# Nanobody variants against ribosomal protein bL28

The target was large ribosomal subunit protein bL28 from Methylobacterium radiotolerans.

Target sequence: MARRCELTGKAVQVGHLVSHSNRKTKCRFLPNLCNVTLQSDALGKRVRLRVTAHALRSVEHRGGLDAFLIKAGEGDLSQTARLLKREIHKKLAETPAAAA

Starting nanobody, numbered sequentially along the chain: QVQLVESGGGLVQAGGSLRLSCAASGFISSDDLMAWFRRAPGKEREFVAYIEWSSGDTEYTDSVKGRFTISRDHAKNTVSLQMNSLRPEDTAVYYCAKISDRGGLMTVYWGQGTRVTVSA

None of these binders was made or assayed; all structures and binding effects are computed predictions.

## 1. V108H

The CDR3 swap V108H decreased predicted affinity relative to the starting nanobody, which remained the parent sequence. Val108 had rested against the target's Leu92 and Thr95, and with histidine the complex could not be modelled reliably. A larger, polar ring may be a poor partner for that leucine.

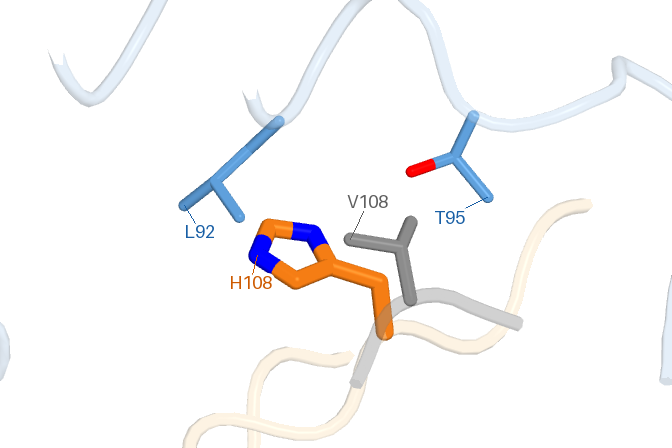
V108H beside target Leu92 and Thr95, with the old side chain gray, the new one orange and target residues blue. Only one of the repeated predictions is pictured each time, with dashes for its possible hydrogen bonds; the text follows the consensus of the predictions, so the two can differ.

## 2. G104E

G104E, also in CDR3, underperformed in silico. Gly104 had only grazed target Asp41, Gly63 and Asp66, and the glutamate design had no dependable binding geometry. An acid near two aspartates could be repelled, or there may be little room for any side chain.

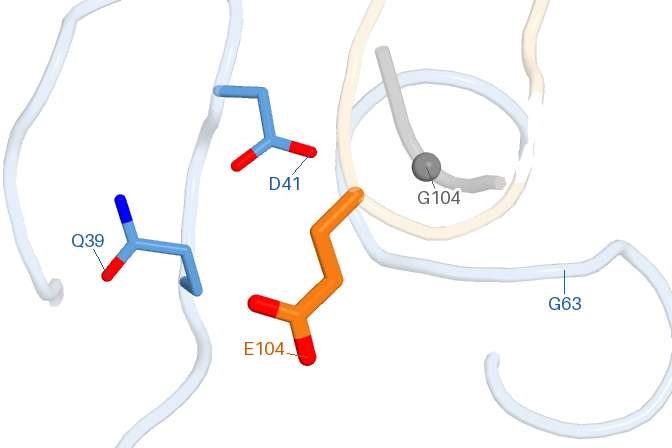
G104E with target Gln39, Asp41 and Gly63.

## 3. L33D

In CDR1, L33D was expected to reduce affinity. Leu33 had lain against target Ile70 and Lys71, whereas the aspartate design could not be placed with confidence. Losing hydrophobic cover for Ile70 probably cost more than any attraction to the lysine could repay.

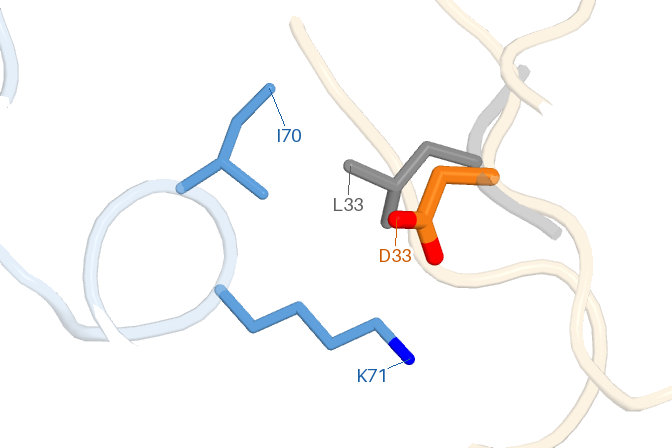
L33D laid onto the parent's pose, with target Ile70 and Lys71.

## 4. E52D

Predicted affinity increased with the CDR2 swap E52D, and this design became the parent sequence. Glu52 had formed a salt bridge with target Lys71, while Asp52, one methylene shorter, hardly reached it. These contacts do not explain the gain.

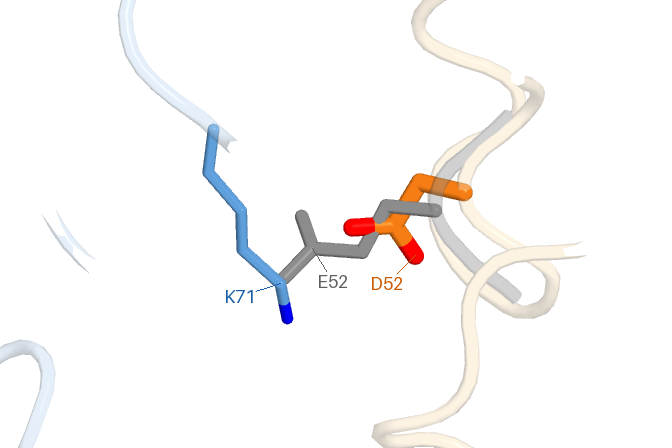
E52D beside target Lys71.

## 5. M106K

M106K in CDR3 sharply decreased predicted affinity. Met106 had nestled against target Asp66, Ala67 and Ile70, and no trustworthy complex emerged with lysine. Despite the nearby aspartate, this site appears to need a nonpolar side chain, perhaps because a charge is costly to bury beside Ile70.

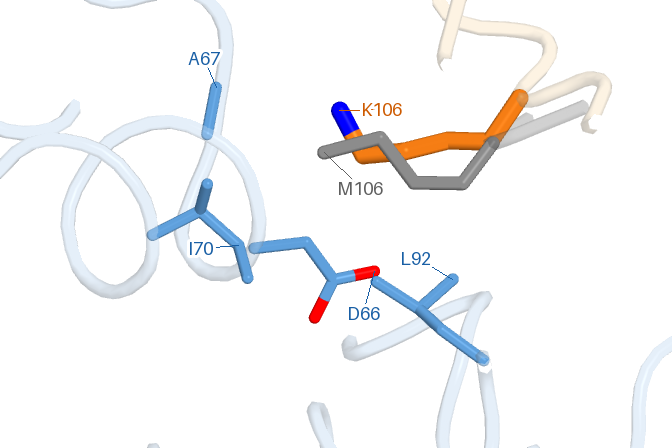
M106K laid onto the parent's pose, with target Asp66, Ala67, Ile70 and Leu92.

## 6. G104F

The G104F design underperformed by a wide margin in silico. The light contacts of CDR3 Gly104 with target Asp41 and Asp66 gave way to an uncertain binding mode. Since both an acid and a neutral ring fared poorly, the loop may depend on glycine's small size or backbone freedom.

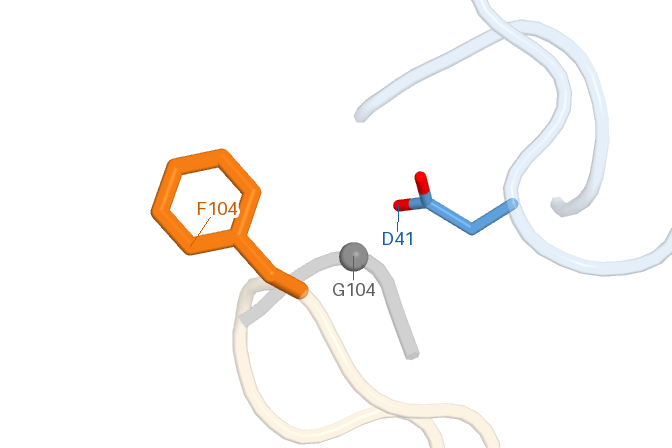
G104F laid onto the parent's pose, near target Asp41.

## 7. E59D

Shortening another CDR2 acid, E59D, was expected to reduce affinity. Asp59 kept the salt bridge to target Lys85 and escaped Glu59's closeness to the like-charged target Glu74. Elsewhere, however, framework Arg45 lost its packing against target Ala93. That loss may have contributed, as the local contacts offer no clear explanation.

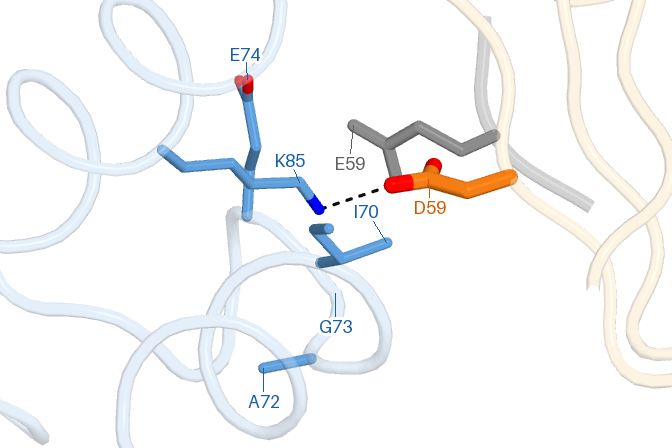
E59D with target Ile70, Glu74 and Lys85.

## 8. M106L

M106L outperformed the parent sequence in silico and was carried forward alongside E52D. Like methionine, Leu106 met target Asp66 and Ile70, but it exchanged a contact with Ala67 for one with Leu92. Its branched, less flexible side chain plausibly helped CDR3 span the hydrophobic surface between Ile70 and Leu92.

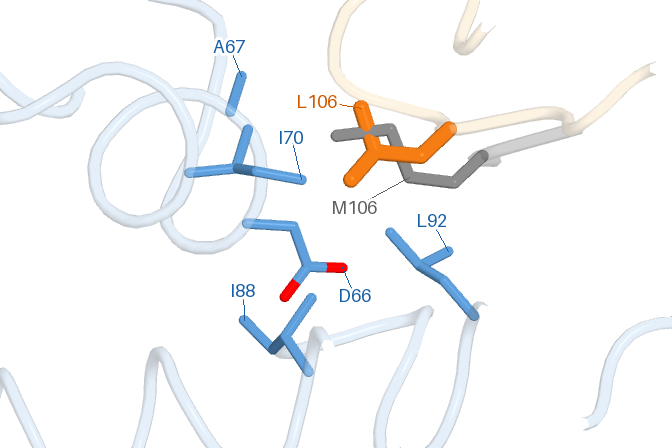
M106L among target Asp66, Ala67, Ile70, Ile88 and Leu92.

## 9. I99W

A large decrease in predicted affinity followed I99W in CDR3. Ile99 had leaned on target Leu92, and the tryptophan design yielded no reliable arrangement of the two chains. Although also hydrophobic, the indole ring was probably too bulky for this space.

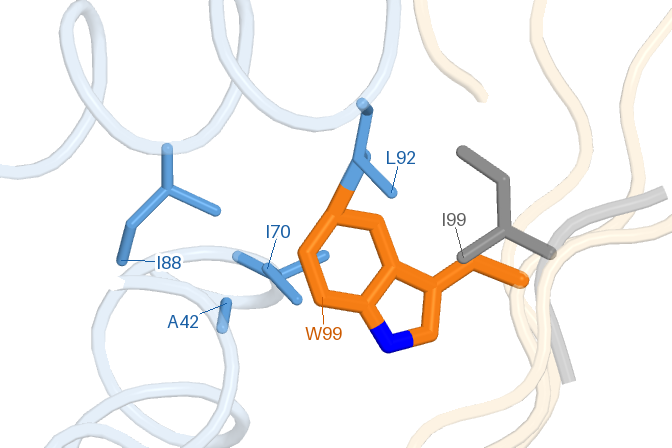
I99W with target Ala42, Ile70, Ile88 and Leu92.

## 10. E59R

The CDR2 charge reversal E59R decreased predicted affinity. Glu59 had touched target Glu74, despite their shared charge, and paired with target Lys85. Arg59 lost both contacts and brought a positive charge near Lys85, suggesting that the lysine is the more important neighbour to complement.

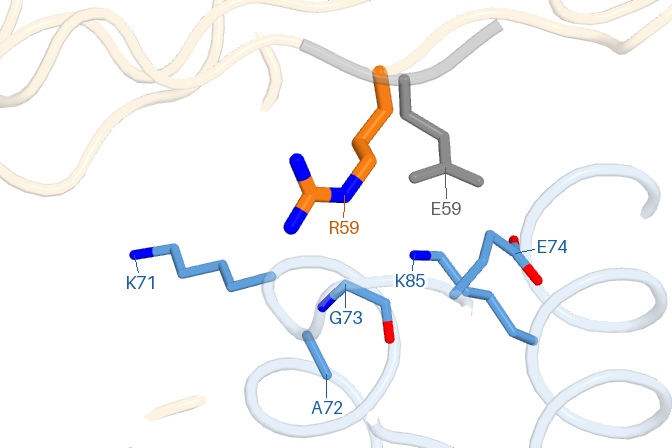
E59R with target Lys71, Glu74 and Lys85.

## 11. L33V/G104Q

Together, L33V in CDR1 and G104Q in CDR3 were expected to reduce affinity greatly. Leu33 had covered target Ile70 and Lys71, and Gly104 had skimmed target Gly63, Asp66 and Ala67. The new design's placement was too uncertain to assign contacts. The result matched the other Gly104 replacements, although the shorter valine may also have contributed.

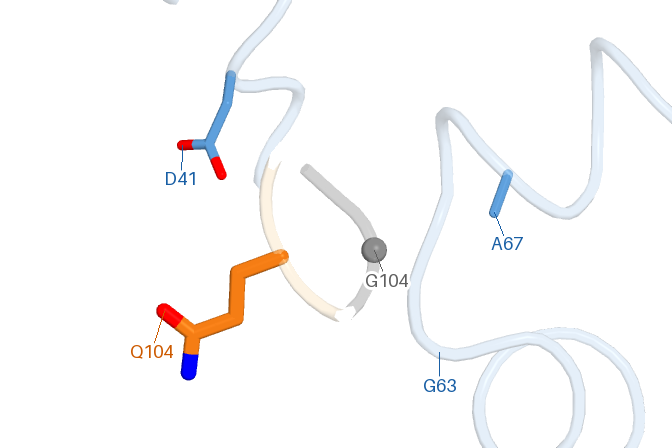
G104Q laid onto the parent's pose, with target Asp41, Gly63 and Ala67.

## 12. L105V

L105V left predicted affinity essentially unchanged and was not kept. Leu105 in CDR3 had pressed against target Asp41, which the smaller valine only brushed. This contact between a hydrocarbon side chain and a charged residue seemed to contribute little.

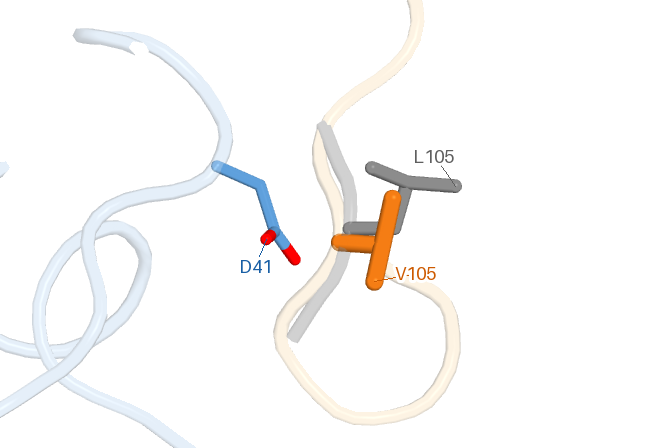
L105V beside target Asp41.

## 13. D101I/G103N

The CDR3 pair D101I/G103N was expected to enhance affinity, and both swaps entered the parent sequence. Asp101's salt bridge to target Lys71 was replaced by Ile101 packing against that lysine, while binder Asp52 gained a salt bridge to it. Asn103, like the glycine before it, scarcely touched target Gly63. Framework Phe37 also gained contact with target Leu92, and binder Leu33 lost its packing against Lys71.

Lysine offers both a hydrocarbon stem and a charged tip, so one nonpolar partner and one acid may suit it better than two acids. Neither swap was tried alone, so the credit cannot be divided.

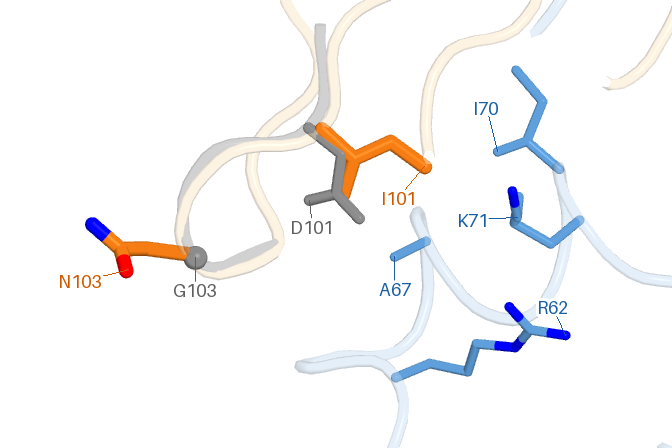
D101I/G103N with target Arg62, Ala67, Ile70 and Lys71.

## 14. D31T

With D31T in CDR1, the design performed about as well in silico as the parent sequence, which was retained. Asp31 and Thr31 both made a backbone hydrogen bond to target Lys71. A main-chain contact can survive a change of side chain, which probably accounts for the tolerance.

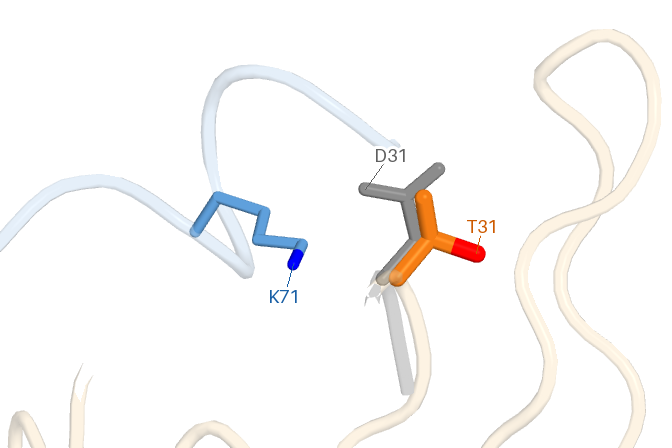
D31T beside target Lys71.

## 15. Y50D/V108F

Predicted affinity decreased with Y50D/V108F. Tyr50 in CDR2 had hydrogen-bonded to target Lys85 and the Ile70 backbone while packing against Ile70 and His89; Asp50 offered only a hydrogen bond to His89. In CDR3, Phe108 preserved valine's contact with target Leu92. Binder Ile99 and Leu106 also lost their packing against Ile70, as did Arg45 against target Ala93. Removing the versatile tyrosine is a plausible cause, but its effect was not separated from that of the bulkier Phe108.

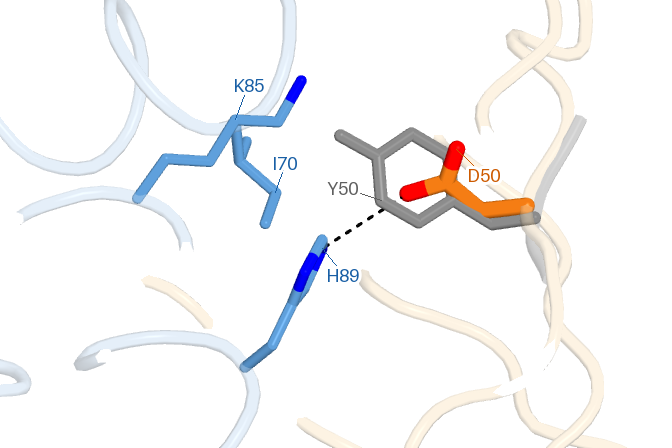
Y50D with target Ile70, Lys85 and His89.

## 16. I99L

The conservative CDR3 swap I99L underperformed in silico. In this parent sequence Ile99 reached both Ile70 and Leu92 of the target, whereas Leu99 reached only Leu92. The two side chains are isomers, so the position of the branch appeared to matter.

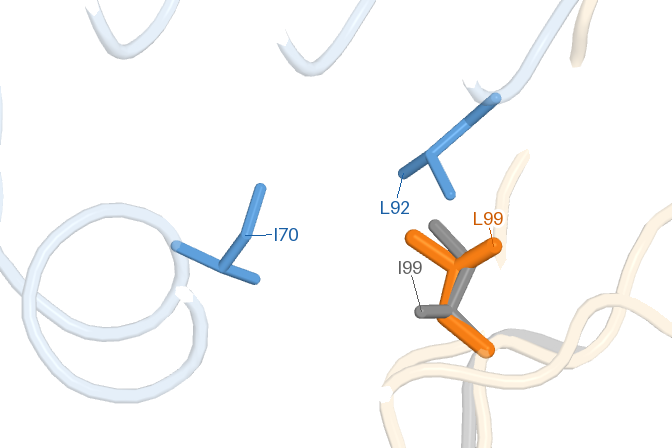
I99L with target Ile70 and Leu92.

## 17. S30D

S30D made no appreciable difference to predicted affinity and was set aside. At this CDR1 position, serine and aspartate alike made only glancing contact with target Lys71. The added charge was presumably too peripheral to form a useful pair.

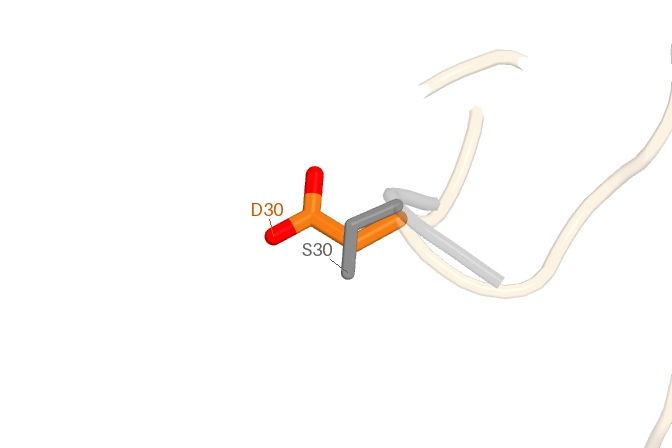
S30D, with no target residue close enough to be drawn.

## 18. E59L/I99M

Combining CDR2 and CDR3 swaps in E59L/I99M decreased predicted affinity steeply. Leu59 still touched target Glu74 but gave up the packing and salt bridge with Lys85. Met99 lost target Ile70 and only just reached Leu92. Other binder contacts disappeared too: Asp31's backbone bond to Lys71, Phe37's packing against Leu92 and Tyr50's against Ile70. Both positions had been sensitive to single swaps, so either or both could be responsible.

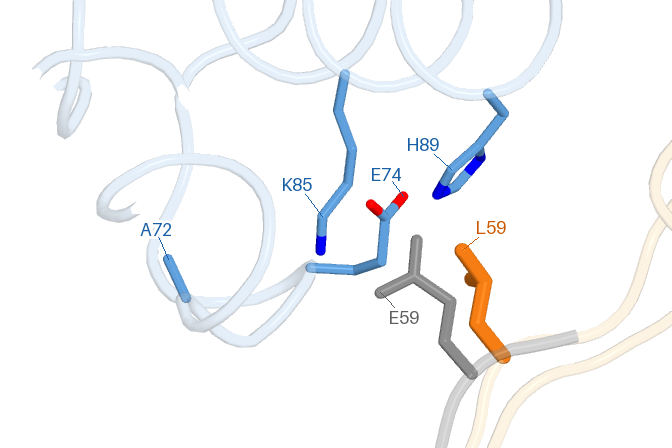
E59L with target Ala72, Glu74, Lys85 and His89.

## The best design and what the predictions favored

Design 13 was the best of the series. It carried E52D/D101I/G103N/M106L, far outperformed the starting nanobody in silico and had a confidently modelled interface.

Final sequence: QVQLVESGGGLVQAGGSLRLSCAASGFISSDDLMAWFRRAPGKEREFVAYIDWSSGDTEYTDSVKGRFTISRDHAKNTVSLQMNSLRPEDTAVYYCAKISIRNGLLTVYWGQGTRVTVSA

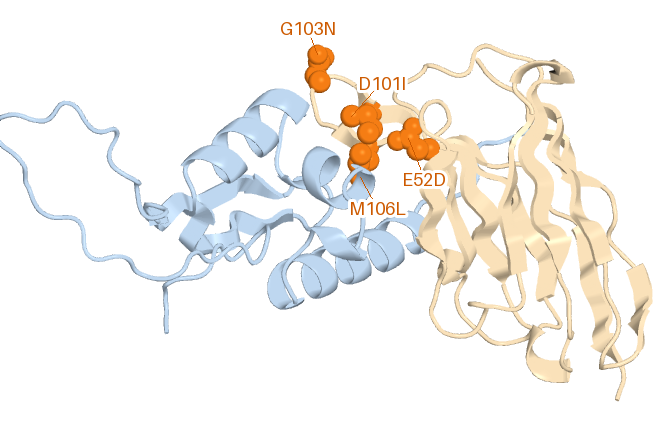
The whole final complex, with the target pale blue, the binder pale orange and side chains that differ from the start as orange spheres.

The predictions favored closely fitted aliphatic side chains over target Ile70 and Leu92. Binder Ile99 and Leu106 each reached both, flanked by Leu33 and Val108. Around target Lys71, the preferred combination was a short acid at binder position 52 and a nonpolar side chain at 101, the latter assessed only alongside Asn103. Target Lys85 was best served by glutamate at 59, with Tyr50 adding hydrogen bonds and aromatic packing nearby.

Framework Phe37, Arg45, Phe47 and Trp110 extended the modelled interface along the target from His89 to Ala97, although none was varied. Binder positions 30, 31 and 105 tolerated the swaps tried. For predicted affinity, the changes to avoid were charges at 33 or 106, histidine at 108, a bulkier or differently shaped side chain at 99, and replacement of Glu59 or Gly104.